# Mutating a minibinder against a Periweissella lipoprotein

The target was a YgdI/YgdR family lipoprotein from Periweissella.

Target sequence: MLKKLLLIPLAATSGLLLAGCGSSTLDGSYKGHLNLIGTRSTETLEFNGHHVTALQNGAKTGETGTYVLNGKQVKLNIDNAHMTFNVTNHGNDLVVTDADGIKALAHGTPYLKIAGQ

Starting minibinder sequence: ESIKELFEELKKEASDEPTEEFLEKVIDKLKKFFDKEAKKAKKKNPEKAKRIEKFEDKLIDSMEKLYEENKASGGEFKNAKDFLDKFKKDMLN

Computed backbone of the complex, before any changes:
């Protein structure tokens, strides 16, 4: 439980948080609007504990995946599809930095935290 | 205009067999599509253009790899449409 601590601001500067806590996790859901060369889609990433689930239109699109939060960087794996994000805006935004497949073209796309989720 | 539309067009033109000639035709069309998209992006967002070019290279390499794997497994795909469907699934999902 580090939700109200200074963890997020420290990670915004250099990512050297230390994983001294081992319980660094994200919580809630983040929604991204993707435009992949004219193909538009909306994807929600639901983080719960050390697991992440991708949803489209409220429906799970694959198996529950895992992720690692290391400093201000999130690396997730859902069905062997990897994505990497920078955590910004005090933990409210996950900004795509890399991904497998066509989602690599989503670089810079923000996934915004959904209120009340 | 989208990559999904391009794949549907390629499937309509697909031969019965995923031959090397078919592969070269598909690769040519993919190159033309992505080169056009990278060119469109280059004026406003050169970094996006570079990412499009990088994805194009990976896409072509993956298609060549899938083709070689199909040959090595004795041609398991029944026709070129099945080959394209597998490739689309691997790269767009």
């Amino acid at each position: 439980m580090l939700k109200k601590l200074l963890l997020i601001p420290l990670a915004a500067t250099s990512g050297l948080l230390l994983a001294g806590c081992g319980s660094s996790t994200l919580d809630g859901s983040y929604k991204g609007h993707l435009n992949l060369i004219g193909t538009r889609s909306t994807e929600t990433l639901e983080f719960n504990g050390h697991h992440v689930t991708a949803l489209q239109n409220g429906a799970k699109t694959g198996e529950t995946g895992t992720y690692v939060l290391n400093g201000k960087q999130v690396k997730l794996n859902i069905d062997n599809a990897h994505m990497t994000f920078n955590v910004t805006n005090h933990g409210n935004d996950l900004v795509v930095t890399d991904a497998d497949g066509i989602k690599a073209l989503a670089h810079g796309t923000p996934y915004l935290k959904i209120a009340g989720q | 205009e989208s990559i999904k539309e391009l794949f549907e067009e390629l499937k309509k033109e697909a031969s019965d067999e995923p031959t090397e000639e078919f592969l070269e035709k598909v690769i040519d069309k993919l190159k033309k599509f992505f080169d056009k998209e990278a060119k469109k992006a280059k004026k406003k967002n050169p970094e996006k253009a570079k990412r499009i070019e990088k994805f194009e290279d990976k896409l072509i390499d993956s298609m060549e790899k899938l083709y070689e794997e199909n040959k090595a497994s004795g041609g398991e795909f029944k026709n070129a449409k099945d080959f394209l469907d597998k490739f689309k699934k691997d790269m767009l999902n």

All structures and effects on binding described here were computational predictions, and none was measured.

## Design 1

K4N/K48Y/N79T/M91Q was predicted to make the binder hold its target more tightly. The pose shifted, and Tyr48 in binder helix 3 settled against target Leu105, whereas Lys48 had lacked a steady partner. An aromatic ring can cover a leucine well, which may explain the gain, although no mutation was tested alone.

Asn4 only grazed target Thr39, against which Lys4 had rested, and loop position 79 stayed out of contact. Gln91 retained methionine's backbone hydrogen bond to target Ile102. This design became the parent.

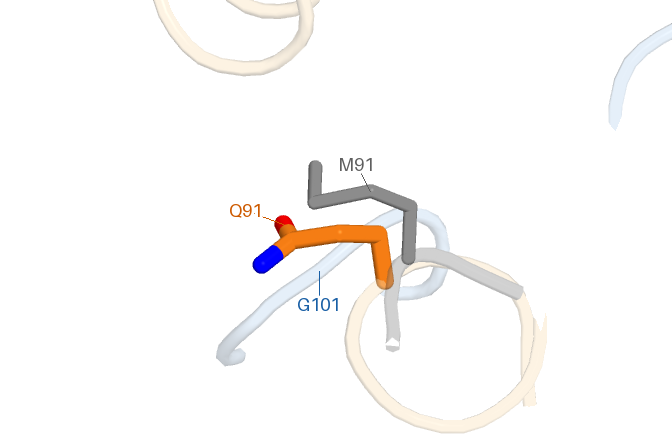
M91Q near target Gly101, with the old side chain gray, the new one orange and the target blue. Throughout, dashed lines are the polar contacts of just the one model drawn; the text follows the consensus of the predictions, so the two can differ.

## Design 2

According to the model, E37Q/Y48A/R51K/I52P likely diminished binding severely. No reliable bound arrangement emerged. In the parent, Glu37 and Tyr48 had leaned on target Ile37 and Leu105, respectively, and Arg51 had hydrogen-bonded to target His107. Besides putting those contacts at risk, the mutations placed a proline in helix 3, where its lack of a backbone amide hydrogen could have disrupted the helix. The parent was kept.

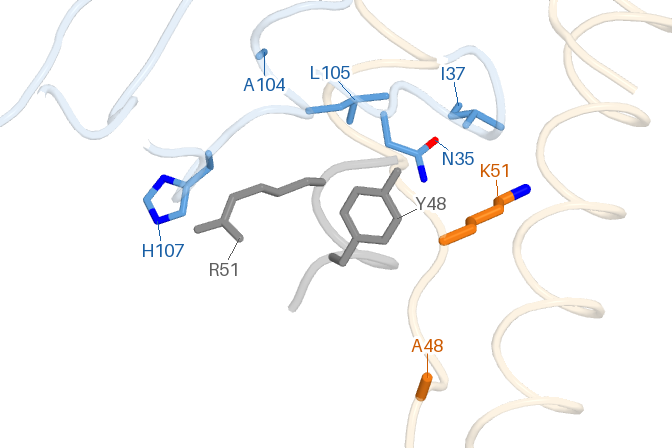
Y48A and R51K laid onto the parent's pose, near target Ile37, Leu105 and His107.

## Design 3

For I3R/Y48D/R51L/I52R, the computed consequence was much worse binding. The binder could not be placed with confidence. Ile3 and Ile52, which had brushed target Thr39 and Leu105, became charged, as did Tyr48, while Leu51 could not supply arginine's side-chain hydrogen bond. Crowding charges around the target's nonpolar Leu105 was plausibly costly. None of these mutations was carried forward.

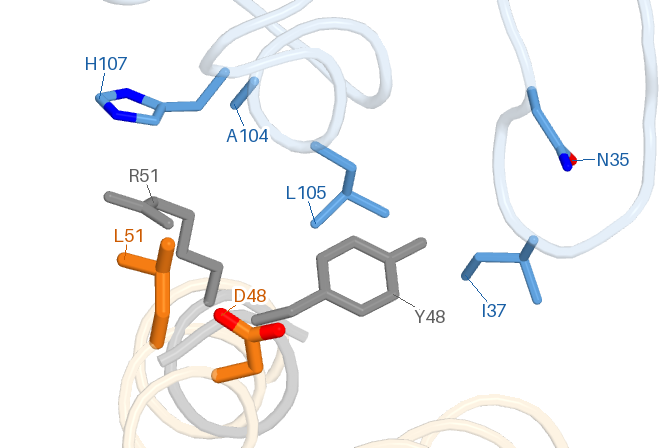
R51L and Y48D laid onto the parent's pose, near target Ile37, Leu105 and His107.

## Design 4

The L6F/L92I variant was expected to be better able to bind the target. Position 6 in helix 1 made no lasting target contact with either side chain, and Ile92 in helix 4 lay against target Ile102 as leucine had.

The new contacts came from the binder's unchanged Ile3, which formed a backbone hydrogen bond with target Ile37 and nestled against both Ile37 and Ile102. One or both mutations may have adjusted how helix 1 sat, showing why it pays to look beyond the mutated residue. This design became the parent.

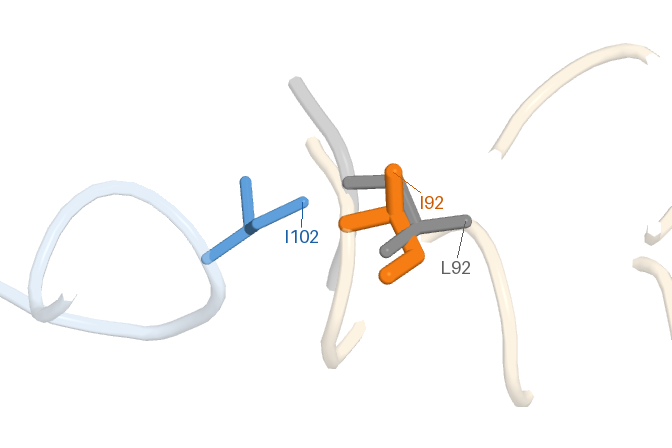
L92I beside target Ile102.

## Design 5

N4Q/F33H/E37F/Y48M pushed predicted binding downward. In helix 2, Phe37 reached target Gly38 as well as Ile37, but His33 lost most of phenylalanine's contact with that isoleucine. Met48 only skimmed target Leu105 and His107, and Gln4 remained marginal at target Thr39. Poorer coverage of the two hydrophobic target residues may have outweighed the added contact, and the parent stayed.

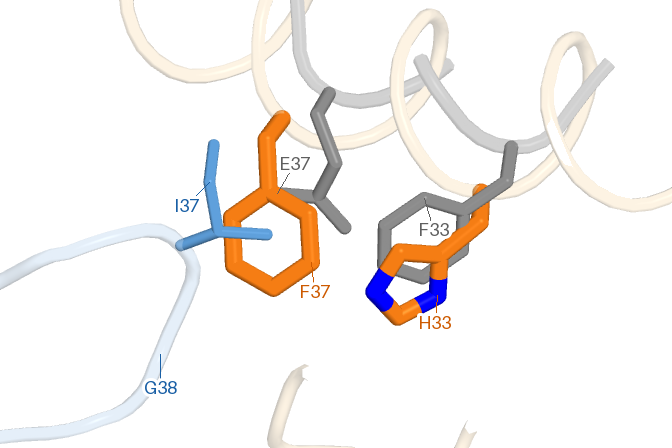
E37F and F33H beside target Ile37 and Gly38.

## Design 6

The I3W/N4L/F55I mutations left modelled affinity about the same. Trp3 kept the backbone bond to target Ile37 and the contact with Ile102, but no longer packed against Ile37. Leu4 rested on target Thr39 and hydrogen-bonded to it through the backbone. In helix 3, Ile55 traded target Gly101 for Ala104, while binder Phe34 picked up target Ile102. Gains and losses apparently balanced, and the parent was retained.

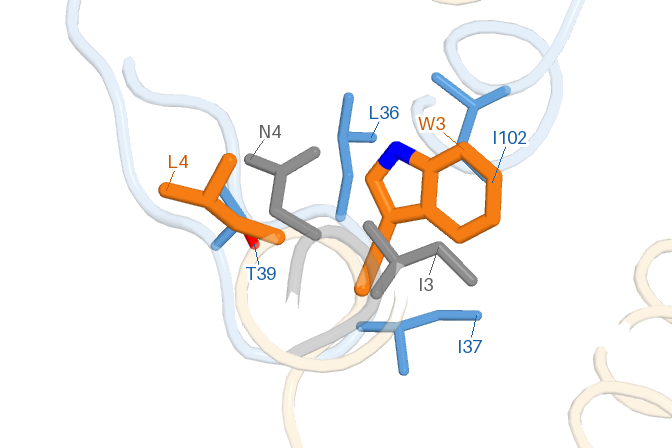
I3W and N4L with target Leu36, Ile37, Thr39 and Ile102.

## Design 7

With S2P/I3V/Y48L/R51K, the binder was predicted to hold the target far more loosely. The model found no trustworthy complex, leaving only the parent's contacts as clues. There, Ser2 had lain against target Gly38, next to the backbone bond made by binder Ile3. Proline and a shorter valine may have disturbed this segment, while helix 3 simultaneously lost its tyrosine and arginine. The design was dropped.

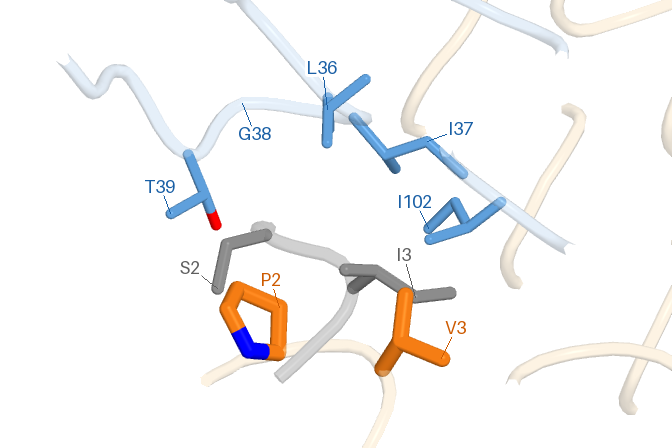
I3V and S2P laid onto the parent's pose, near target Ile37, Gly38 and Ile102.

## Design 8

The model suggested that Y48E/Q91R/I92L likely had little effect on binding. Glu48 gave up tyrosine's contact with target Leu105, so that contact appeared dispensable here. Arg91 lost the backbone hydrogen bond to target Ile102, but Leu92 made one instead. Because such bonds use main-chain atoms, a neighboring residue can take one over, which may have cushioned the change. The parent remained in place.

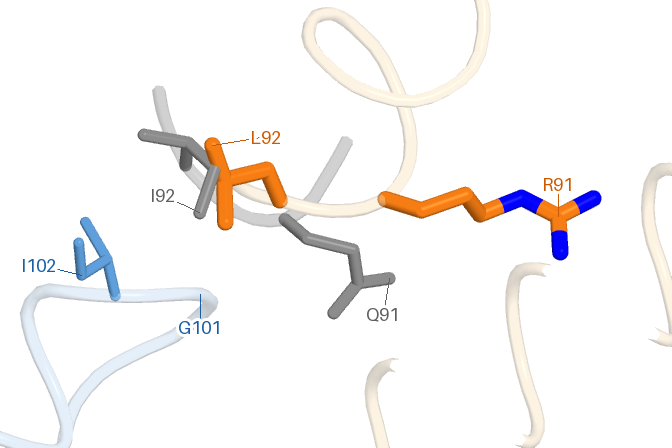
I92L and Q91R beside target Gly101 and Ile102.

## Design 9

The predicted result of I3M/N4K/Y48F was that binding worsened sharply. Met3 still reached target Ile102 but lost both the backbone bond and the packing at Ile37. Lys4 had no steady partner, Phe48 merely brushed target Ile37 and Leu105, and binder Arg51 lost its hydrogen bond to target His107. Flexible methionine may have positioned the backbone less well than isoleucine or tryptophan, though the other mutations could share the blame. The parent was kept.

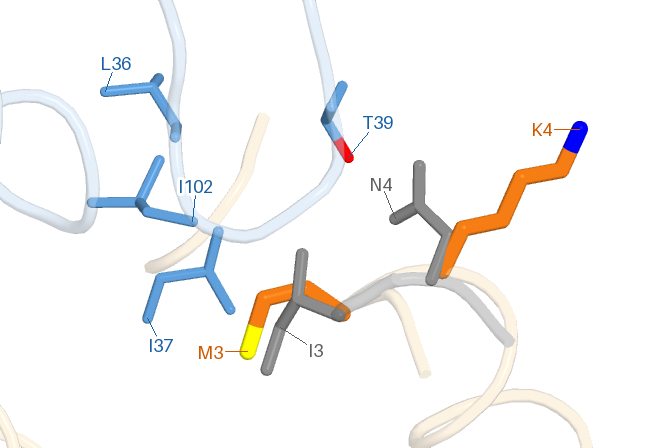
I3M and N4K with target Leu36, Ile37, Thr39 and Ile102.

## Design 10

The I3V/F34Y/F55I variant was expected to be much less able to bind. Its placement on the target was too uncertain to interpret. Ile55 had been tolerated in design 6, which cast more suspicion on the other two mutations. Valine shortened a side chain that had bridged target Ile37 and Ile102, and Tyr34 added a polar hydroxyl near the first of these. Nothing was carried forward.

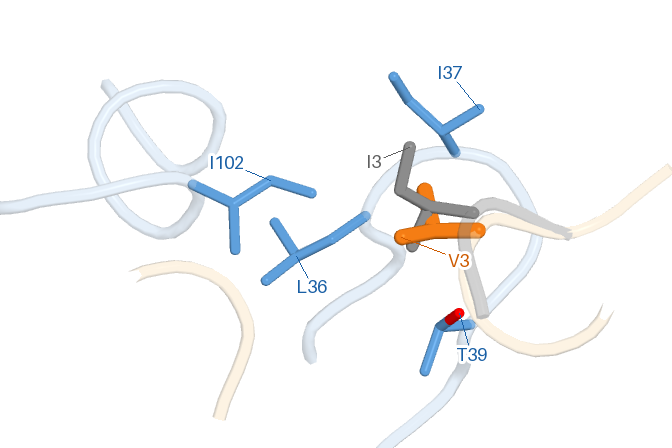
I3V laid onto the parent's pose, near target Leu36, Ile37, Thr39 and Ile102.

## Design 11

E1Q/F34M/D85A moved computed binding upward. In helix 2, Met34 fitted against target Ile37, which Phe34 had scarcely reached. A flexible nonpolar chain may follow the contour of a branched isoleucine better than a flat ring does. Binder Tyr48 also gained a hydrogen bond to that residue's backbone.

Gln1 lost a faint contact with target Ile37, and position 85 in helix 4 stayed unengaged, although indirect contributions could not be excluded. This design became the parent.

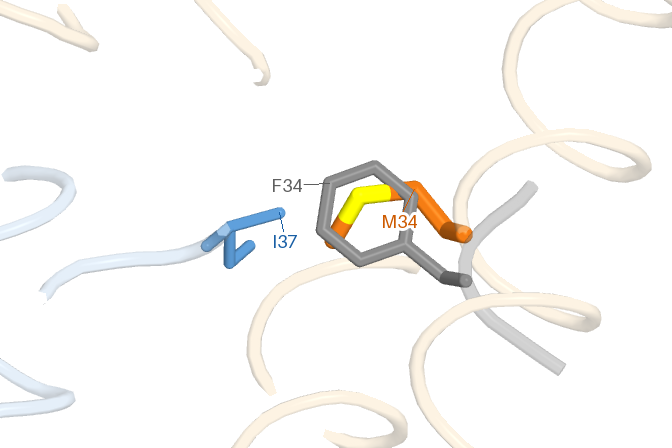
F34M beside target Ile37.

## Design 12

The F33A/R51K/F55L mutations badly compromised predicted affinity. The binder adopted a different pose, in which Ala33 no longer reached target Ile37 and Leu55 kept target Ile102 and Leu105 but not Gly101. Lys51 left target His107 and formed salt bridges with Asp98 and Asp100. New salt bridges can look attractive, but these apparently did not compensate for the lost contacts. The parent stayed.

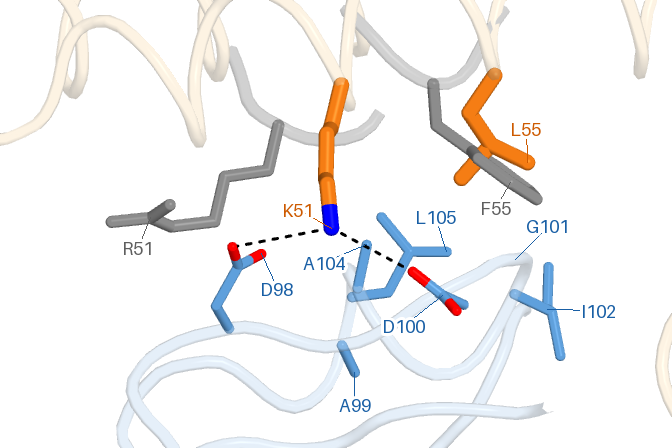
F55L and R51K with target Asp98, Asp100, Ile102 and Leu105.

## Design 13

With E24K/I52A/F55V, the binder was modelled as binding more tightly. Two side chains in helix 3 shrank: Ala52 only grazed target Leu105, and Val55 released target Gly101 while keeping Ile102 and Leu105. Binder Tyr48 exchanged its hydrogen bond to target Ile37 for packing against Leu105, and Asn4 lost a hydrogen bond to target Thr39. Position 24 in helix 2 remained out of contact.

The smaller residues may have let helix 3 and its tyrosine sit more comfortably against the target helix. This design became the parent.

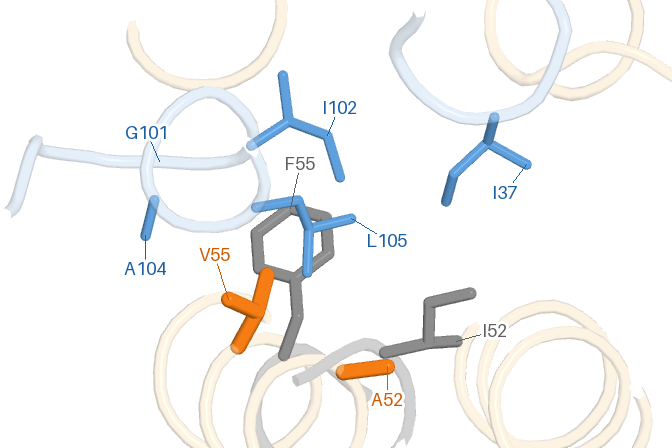
F55V and I52A with target Ile37, Gly101, Ile102 and Leu105.

## Design 14

By the model's account, K12D/A52I/V55F likely weakened binding. Restoring Ile52 and Phe55 brought back their contacts with target Leu105 and Gly101, along with the hydrogen bonds from binder Asn4 and Tyr48. However, the latter two residues stopped packing against target Thr39 and Leu105. Since position 12 in helix 1 made no steady contact, this near reversal supported the smaller pair at 52 and 55, without separating their roles. The parent was retained.

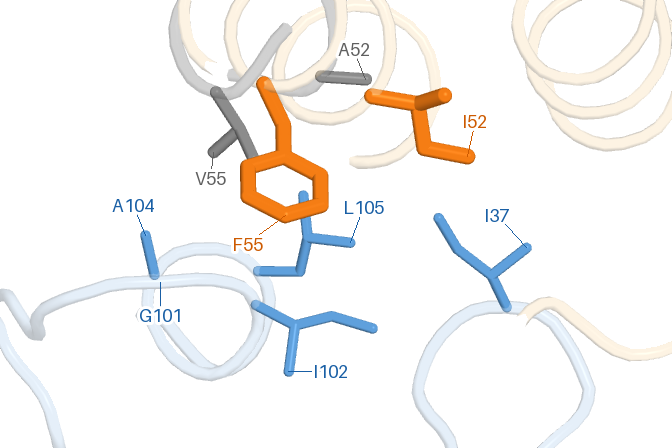
V55F and A52I with target Ile37, Gly101, Ile102 and Leu105.

## Design 15

For E37K/A52I/V55F, the prediction was a large loss of binding. Phe55 spread onto target Ile37 and Gly101, Ile52 hardly met target Leu105, and Tyr48 again left that leucine as it and Asn4 regained their hydrogen bonds. Lys37 lay against target Ile37 just as glutamate had. The charge reversal may have made this loss larger than in design 14, but the contacts did not show how. The design was dropped.

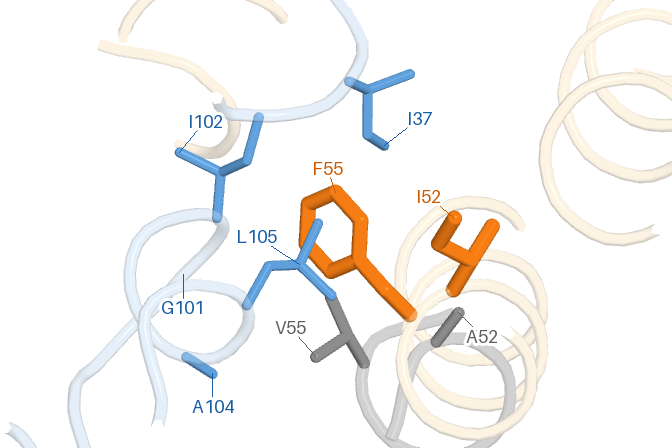
V55F and A52I near target Ile37, Gly101, Ala104 and Leu105.

## Design 16

The F33L/R51Q/V55A variant was predicted to be far less capable of binding. No dependable complex was obtained. Each mutation shortened a side chain that had touched the target: Phe33 at Ile37, Arg51 at His107, and Val55 at Ile102 and Leu105. Trimming all three probably removed too much contact surface, so the apparent benefit of smaller residues in design 13 was no general rule. The parent was kept.

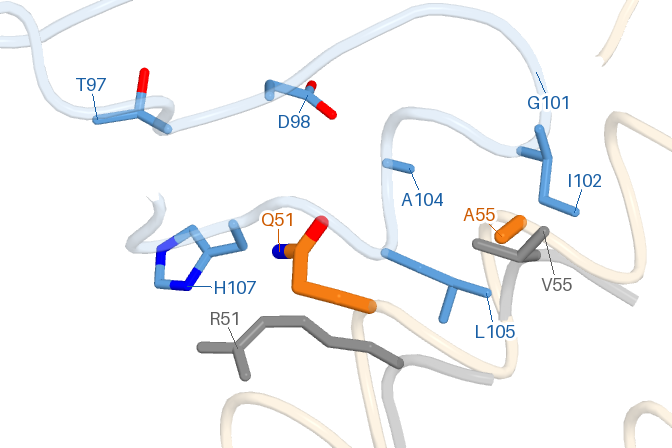
V55A and R51Q laid onto the parent's pose, near target Ile102, Leu105 and His107.

## Design 17

V55F/E64D/Q91F drove modelled binding steeply downward. Phe55 added contacts with target Ile37 and Gly101, and Tyr48 regained its bond to the target backbone. Yet Phe91 lost the backbone hydrogen bond to target Ile102, and binder Ile3 and Ile92 both came away from that residue. Asn4 also lost its packing against target Thr39, while position 64 in helix 3 stayed unengaged. Together, the bulky rings may have kept the binder from closing around Ile102. The parent stayed.

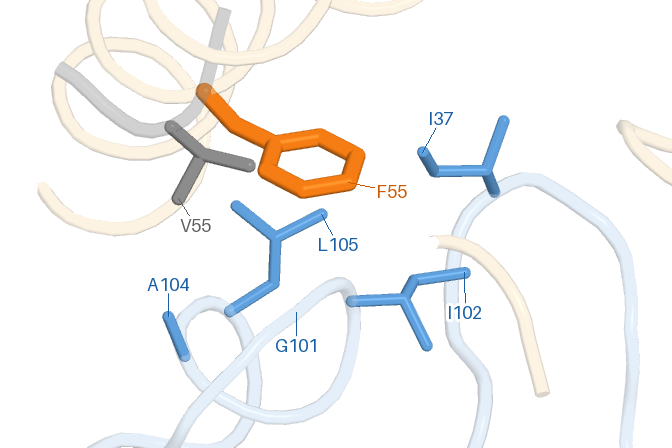
V55F with target Ile37, Gly101, Ile102 and Leu105.

## The final design

Design 13 was the best overall, with a confidently modelled interface and far better predicted binding than the starting binder. It carried E1Q/K4N/L6F/E24K/F34M/K48Y/I52A/F55V/N79T/D85A/M91Q/L92I.

Final sequence: QSINEFFEELKKEASDEPTEEFLKKVIDKLKKFMDKEAKKAKKKNPEYAKRAEKVEDKLIDSMEKLYEENKASGGEFKTAKDFLAKFKKDQIN

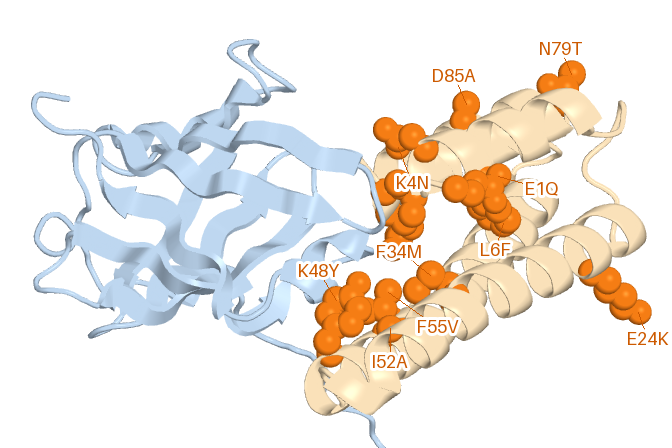
The final complex, with the target pale blue, the binder pale orange and side chains that differ from the start as orange spheres.

## What this target wanted from a binder

The predictions favored well-fitted, mostly nonpolar coverage of target Ile37, Ile102 and Leu105. Binder Ile3, Phe33, Met34 and Glu37 surrounded the target's loop residue Ile37, while binder Ile3, Met34, Val55 and Ile92 gathered around target Ile102. Backbone hydrogen bonds from binder Ile3 and Gln91 secured these two isoleucines. At target Leu105, the preferred combination was aromatic Tyr48 with small Ala52 and compact Val55. Binder Ser2, Asn4, Arg51 and Leu59 completed the interface at target Gly38, Thr39, His107 and Gly101, respectively.

The predictions also favored keeping the binder's aromatic Phe33, acidic Glu37 and long, basic Arg51, since every design replacing one of them fared worse. Other choices to avoid were valine, methionine or arginine at position 3, proline near the interface, and phenylalanine at 55 or 91 once the smaller helix 3 residues were in place. Because mutations always came in groups, these preferences remained inferences about combinations. Overall, the model appeared to reward fit around the hydrophobic target residues more reliably than added bulk or extra side-chain hydrogen bonds.